# Reshaping a nanobody against 5-formyltetrahydrofolate cyclo-ligase

The surface this nanobody covered on 5-formyltetrahydrofolate cyclo-ligase from Bacteroidota had two main parts: an N-terminal helix rich in lysine and arginine, and neighbouring loops bearing aromatic, aliphatic and charged side chains. All structures and binding outcomes described here were computed, not measured.

Target sequence: MDKNTLRKVYLEKRRFLSQSEYERRNHLLYHRLIEFQQIHQFHCIHTFIPIKENKEPDTFPFIQYLWSNESNVEVITAISDLNSPILNHVQITEGTTFLENKWGIPEPQNSAPYPINKIDCVLVPMVVGSKTGHRIGYGKGYYDRFLQSCKDTTQFVGVTLGPLLEGDAFAGEFDIPMHSMITPFEVVEIK

Starting nanobody: QVQLQESGGGLVQAGGSLRLSCAASGSVSSMDDWGWYRQAPGKQRELVAAIFEGNKTSYANSVKGRFTISRDNAANTVYLQMNSLKPEDTAVYYCNVDVYGGWGHLGAYWGQGTQVTVSS

A model of the two together, with the target as the first chain:
């Protein structure tokens, strides 16, 4: 099954998550993310802001945990330019206001630009991932281009609510692999 | 932001044909991925046919050679031509679009479904 078909199938599976199962999995994911941070002690974390209507992993409790409990950690997110393949990166804080754009994406308002070379961890959204560190993203290459621009020491952490696949037959030659995968059910560190 | 309306379902004799249509209102583009799903009573919903960016298509093995997905970007409409229909094709057929932009998936939108019944 190719990437496009797998993406469509797994997006459909995500849609069928009940609200209670979505909440249960996000609760489990939250604890996994906290434990992962406690082990690795990252100082500059790039994260996505979920579109909850799409049943995306809810990273916001983890972001609030960082703001409340780890005052020396900087939190960064992306703002897309729909006419460009390049993501713009900004710092967010507890005072940051988020407004949905015309596409329903929560975007931070009045946030400062942030240099990519300070980022030491990226939470990478994915539709489905493998235990081998490969992912099927939302498509169109935006994260792969962003990850290519990160420093060599930056850790790439794939995040999804579903279980990981055993194999990676879908993986392309130029796809950037993750260093770790985090789901509600497990944490897998690759290599 | 996107509403989908299916049409073209109904009752047909085995060996017959139907053409399903799915019209979108709202913002869709050539980057978006369309699919037809079906759900028979007591069965899980399954992807039957999909059309992707660049007009690449995919079909379930059970319908290859009999069903054809196509789209008309000017009309914001996707079609499923269903030929050589069999009783096992009896199901509710749902149209879906996955809308993409910026950094990825913006949302998924679904029609209400249309019944296809194939009598033997």
């Amino acid at each position: 099954m190719d990437k496009n078909t797998l993406r469509k199938v797994y997006l459909e599976k995500r849609r069928f998550l009940s609200q209670s199962e979505y909440e249960r999995r996000n609760h489990l994911l939250y604890h996994r993310l906290i434990e992962f941070q406690q082990i690795h002690q990252f100082h500059c974390i790039h994260t996505f802001i979920p579109i909850k209507e799409n049943k995306e992993p809810d990273t916001f409790p983890f972001i609030q945990y960082l703001w409340s409990n780890e005052s020396n950690v900087e939190v960064i997110t992306a703002i897309s330019d729909l006419n460009s393949p390049i993501l713009n990166h900004v710092q967010i804080t507890e005072g940051t206001t988020f407004l949905e754009n015309k596409w329903g994406i929560p975007e931070p308002q009045n946030s400062a630009p942030y240099p990519i070379n300070k980022i030491d961890c990226v939470l990478v959204p994915m539709v489905v991932g493998s235990k081998t560190g490969h992912r099927i993203g939302y498509g169109k290459g935006y994260y792969d281009r962003f990850l290519q621009s990160c420093k060599d020491t930056t850790q790439f952490v794939g995040v999804t609510l579903g279980p990981l696949l055993e194999g990676d037959a879908f993986a392309g030659e130029f796809d950037i692999p993750m260093h770790s995968m985090i789901t509600p059910f497990e944490v897998v560190e690759i290599k | 932001q996107v509403q989908l309306q299916e049409s073209g379902g109904g009752l047909v004799q085995a060996g017959g044909s139907l053409r399903l249509s799915c019209a979108a209102s709202g913002s869709v583009s050539s980057m978006d991925d369309w699919g037809w799903y079906r759900q028979a009573p007591g069965k899980q919903r399954e992807l039957v046919a999909a059309i992707f960016e660049g007009n690449k298509t995919s079909y379930a093995n059970s319908v290859k050679g009999r069903f054809t997905i196509s789209r008309d970007n000017a009309a914001n409409t996707v079609y499923l031509q269903m030929n050589s229909l069999k009783p096992e094709d009896t199901a509710v057929y749902y149209c879906n679009v996955d809308v993409y932009g910026g950094w990825g998936h913006l949302g998924a939108y679904w029609g209400q479904g249309t019944q296809v019944t194939v009598s033997s």

Numbering is sequential along each chain and follows no antibody scheme. Initially, the binder's framework and CDR2 lay against the helix, while CDR3 reached into the loops.

## Trial 1: G35H

Binder G35, in CDR1, only grazed target K8. The predicted effect of G35H was to reduce binding sharply relative to the starting design. No reliable bound pose emerged. Glycine has no side chain, so there may have been no room for an imidazole ring.

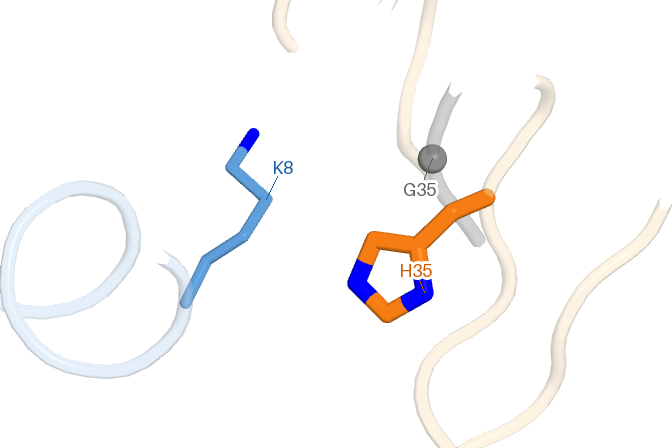
G35H beside target K8, with the old side chain in gray, the new one in orange and target residues in blue. These views use one predicted model apiece and draw its polar contacts as dashes; only those that persist from model to model count as bonds in the text.

## Trial 2: A50V

Binder A50, in CDR2, rested against target K8. A50V was predicted to be detrimental to binding compared with the starting design. The variant could not be placed with confidence, but valine's branched side chain may have crowded a spot that suited a methyl group.

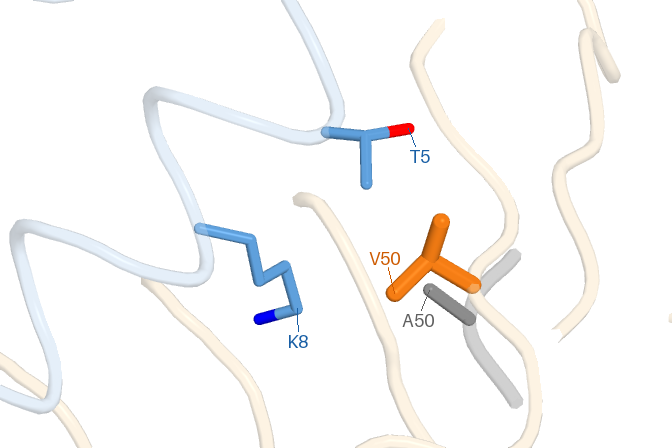
A50V with target T5 and K8.

## Trial 3: N96D

Binder N96, in CDR3, hydrogen-bonded to target K8. Upon N96D, the complex was predicted to form more readily, and this variant became the best design so far.

D96 made a salt bridge with K8. Elsewhere, binder W103 gained contact with target Y142, and binder W110 with target F16. Aspartate is nearly the same size as asparagine, so it probably supplied a complementary charge without demanding more space.

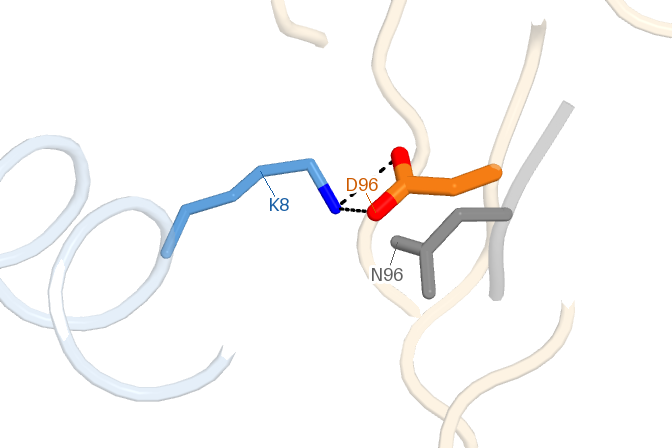
N96D with target K8.

## Trial 4: L106G

Binder L106, in CDR3, lay against target W103 and I105, and its backbone hydrogen-bonded to target N54. For L106G, binding was expected to be on par with the best design so far, and leucine was kept.

Glycine preserved the backbone bond but gave up the packing. Binder H105 traded target L11 and N54 for I51, and binder M31 gained a backbone hydrogen bond to target K140. Such rearrangements may have offset the missing side chain.

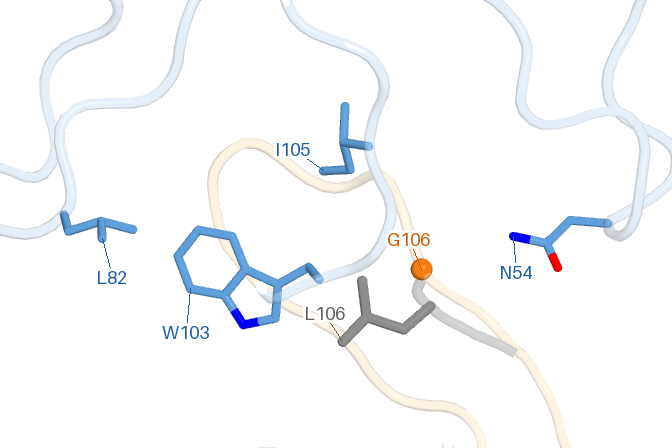
L106G with target N54, L82, W103 and I105.

## Trial 5: F52Y

Binder F52, in CDR2, contacted N4, T5 and K8 on the target helix. Checked in silico, F52Y looked like a large downgrade from the best design so far.

Of those partners, tyrosine kept only N4, and binder D33 lost its backbone hydrogen bond to K8. Accommodating the added hydroxyl may have shifted the ring away from the lysine.

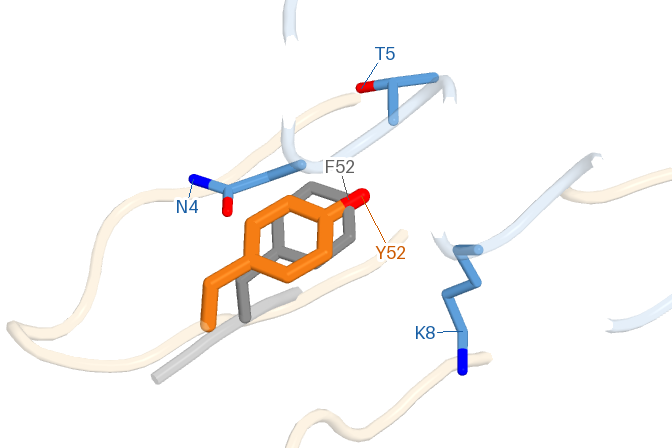
F52Y with target N4, T5 and K8.

## Trial 6: F52W

F52W put a larger ring system where phenylalanine had touched target N4, T5 and K8. The substitution severely impaired predicted binding relative to the best design so far. The model settled on no trustworthy arrangement. As with tyrosine, the extra bulk may have fitted poorly against the helix.

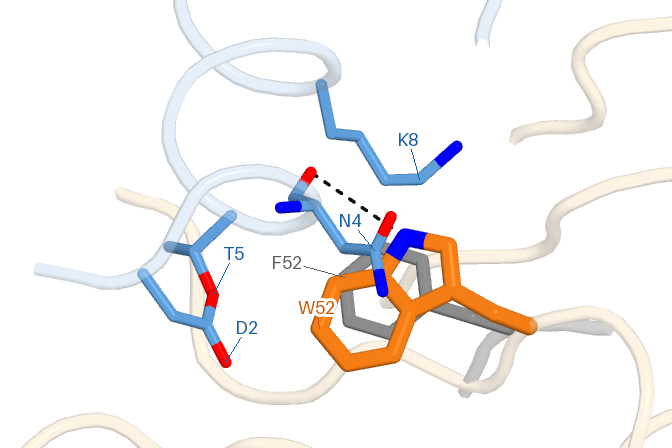
F52W with target D2, N4, T5 and K8.

## Trial 7: Y100D

Binder Y100, in CDR3, leaned on target Y138 and K140. What Y100D did to computed binding, relative to the best design so far, was reduce it.

D100 still touched K140, but formed no salt bridge and did not reach Y138. Binder H105 also left target Y138, L11 and N54 for I51 and E56. The short acid probably gave up more in packing than its charge recovered.

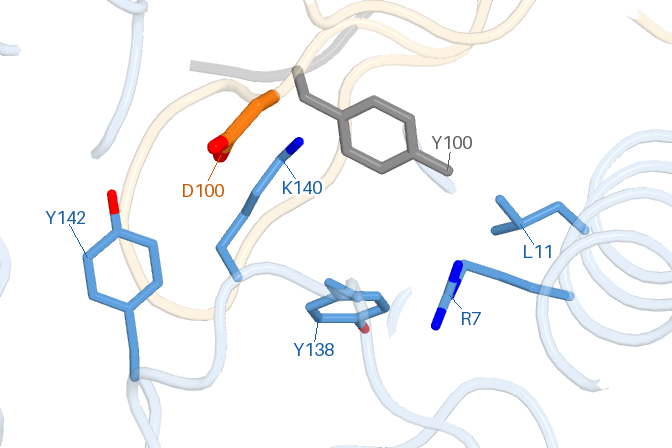
Y100D with target R7, L11, Y138, K140 and Y142.

## Trial 8: G35I

G35I placed a branched hydrocarbon where glycine had skimmed target K8. It was predicted to be highly detrimental compared with the best design so far. There was no dependable pose to inspect. Polar histidine and nonpolar isoleucine fared alike, suggesting a problem of size.

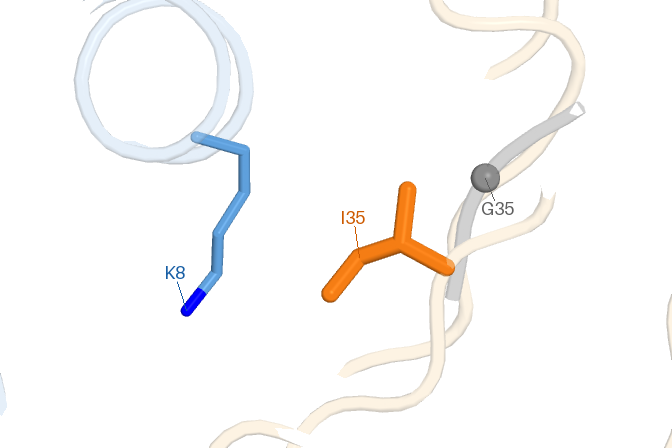
G35I with target K8.

## Trial 9: D33Y

Binder D33, in CDR1, hydrogen-bonded to target K8 through its backbone. Upon D33Y, the complex was predicted to form far less readily than with the best design so far. Its geometry was too uncertain to assign contacts. Tyrosine may have disturbed the loop, and it removed a negative charge near a basic helix.

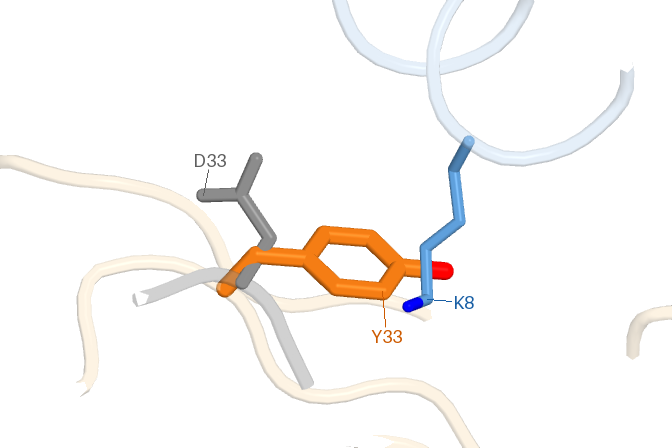
D33Y, laid onto the earlier design's pose, with target K8.

## Trial 10: G101L

Binder G101, in CDR3, made only glancing contact with target L82. For G101L, binding was expected to be stronger than that of the best design so far, and N96D+G101L was carried forward.

L101 brushed target I51, N54, L82, W103 and I105. Among the shifts elsewhere, binder M31 gained a backbone hydrogen bond to target K140 and binder W103 reached target A78, while binder D33 lost its bond to target K8. Leucine may have loosely filled a mostly hydrophobic space or stiffened the loop; its light contacts did not settle the reason.

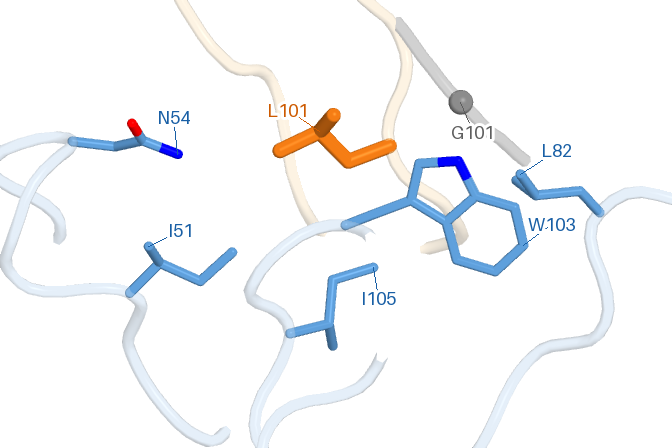
G101L with target I51, N54, L82, W103 and I105.

## Trial 11: M31W

Binder M31, in CDR1, now held target K140 through both packing and a backbone hydrogen bond. In silico, M31W looked like a downgrade from the best design so far. Tryptophan kept the packing but lost the bond, perhaps because its rigid ring displaced the backbone where flexible methionine had not.

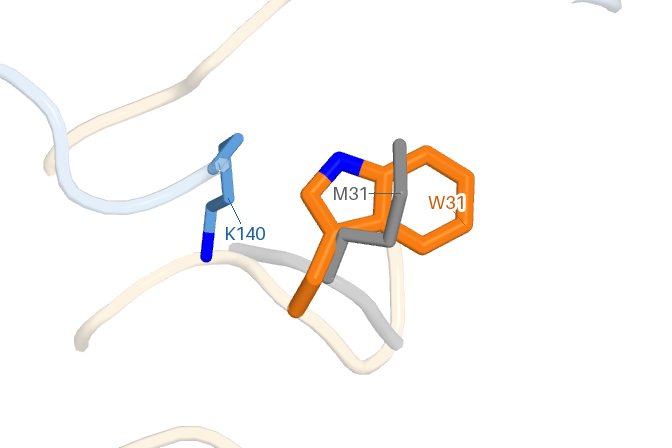
M31W with target K140.

## Trial 12: G35A

G35A added just a methyl group to the glycine that grazed target K8. It greatly impaired modelled binding relative to the best design so far.

A35 pressed against K8, as did binder D98, but binder Y37, L47 and A50 all lost their packing on that lysine. The methyl probably nudged K8 out of its seat, a crowding explanation that also fitted histidine and isoleucine. A new contact can cost better ones nearby.

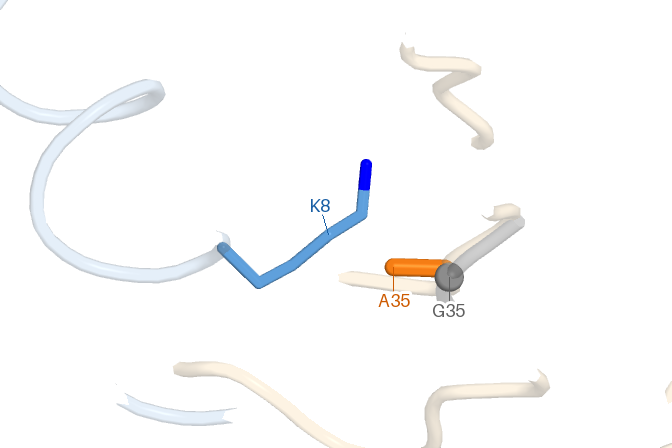
G35A with target K8.

## Trial 13: A108R

Binder A108, in CDR3, sat against target L11 and R15, with a backbone hydrogen bond to R15. The predicted effect of A108R was to reduce binding relative to the best design so far.

Arginine touched L11 and hydrogen-bonded to its backbone, but both links to R15 disappeared. Binder L47 and A50 also lost contact with target K8. A long cation was probably a poor neighbour for R15.

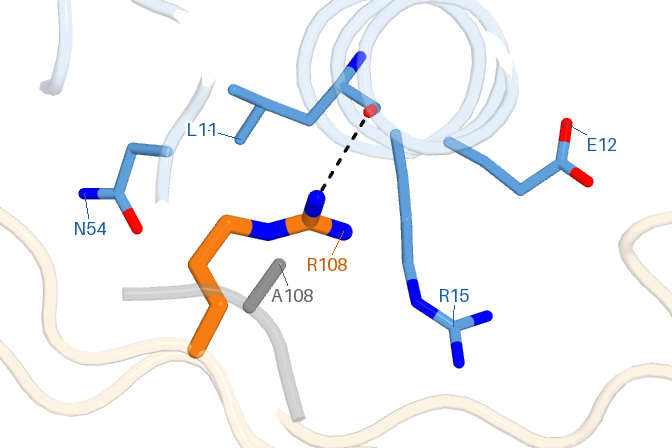
A108R with target L11, E12, R15 and N54.

## Trial 14: D33Y

D33Y was next made on N96D+G101L, where binder D33 had only marginal contact with target K8. It was again predicted to be highly detrimental relative to the best design so far, and gave no credible pose. The backbone bond was already absent, so its loss could not explain both trials. Added bulk or lost charge remained plausible.

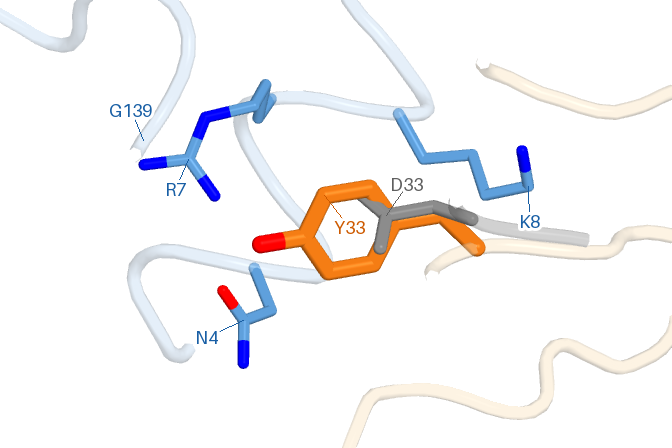
D33Y with target N4, R7, K8 and G139.

## Trial 15: Y100R

Binder Y100 now lay against target K140 and Y142. Upon Y100R, the complex was predicted to form more readily, and the substitution joined the best design so far.

R100 kept the K140 packing and hydrogen-bonded to the backbone of target Y138, despite the nearby positive charges of target R7 and K140. Binder L106 gained contact with R7, although binder M31 and L106 lost their backbone bonds to target K140 and N54, respectively. Set beside Y100D, this suggested that reach and hydrogen bonding mattered more here than net charge.

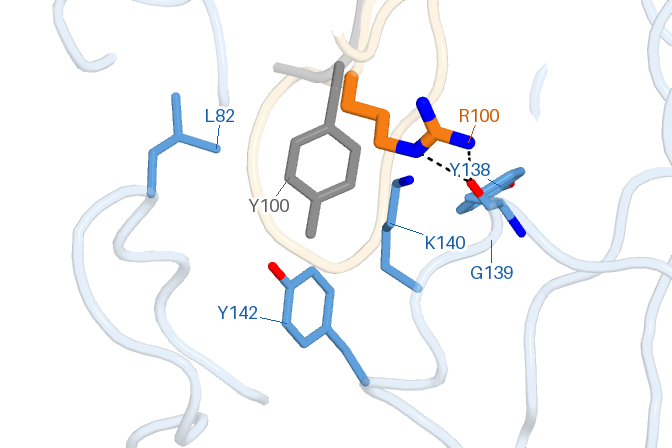
Y100R with target L82, Y138, G139, K140 and Y142.

## Trial 16: F52T

Binder F52 now touched target N4 and K8. For F52T, binding was expected to be much weaker than that of the best design so far.

Threonine reached only N4. Binder L47 also lost target K8, and binder L106 lost a backbone bond to target R14. Since smaller and larger replacements both fared badly, phenylalanine's particular shape probably suited this site.

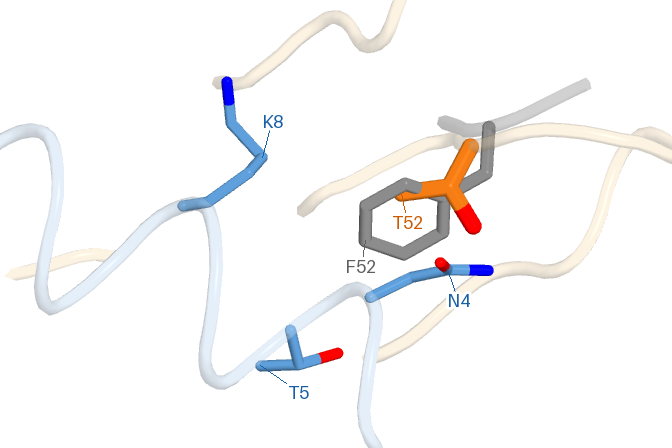
F52T with target N4, T5 and K8.

## The resulting design

The best design overall was N96D+Y100R+G101L, predicted to bind far better than the starting nanobody, with a confidently modelled interface.

Final sequence: QVQLQESGGGLVQAGGSLRLSCAASGSVSSMDDWGWYRQAPGKQRELVAAIFEGNKTSYANSVKGRFTISRDNAANTVYLQMNSLKPEDTAVYYCDVDVRLGWGHLGAYWGQGTQVTVSS

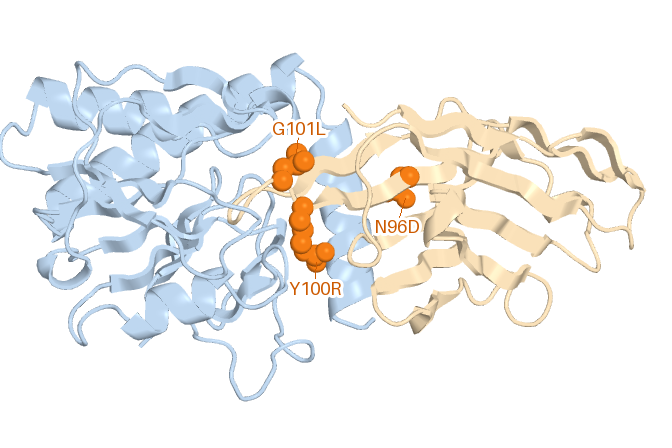
The whole final complex, with the target in pale blue, the binder in pale orange and the side chains of N96D+Y100R+G101L as orange spheres.

## What this target wants from a binder

The predictions favored a close-fitting enclosure for target K8, with acids at binder positions 96 and 98 and packing from binder Y37, L47, A50 and F52. They preferred glycine at 35, alanine at 50 and phenylalanine at 52 to every replacement tried. Farther along the helix, the binder's small A108 suited target L11 and R15.

At the target loops, they favored a long hydrogen-bond donor at binder position 100, leucine at 101 near target I105, and methionine over tryptophan at 31. Binder W103 made broad contact there but was never varied, while the side chain at 106 seemed dispensable when tested.

The predictions argued against adding bulk around target K8, replacing binder D33 with tyrosine, putting arginine at binder position 108, or shortening position 100 to an acid merely because basic residues lay nearby.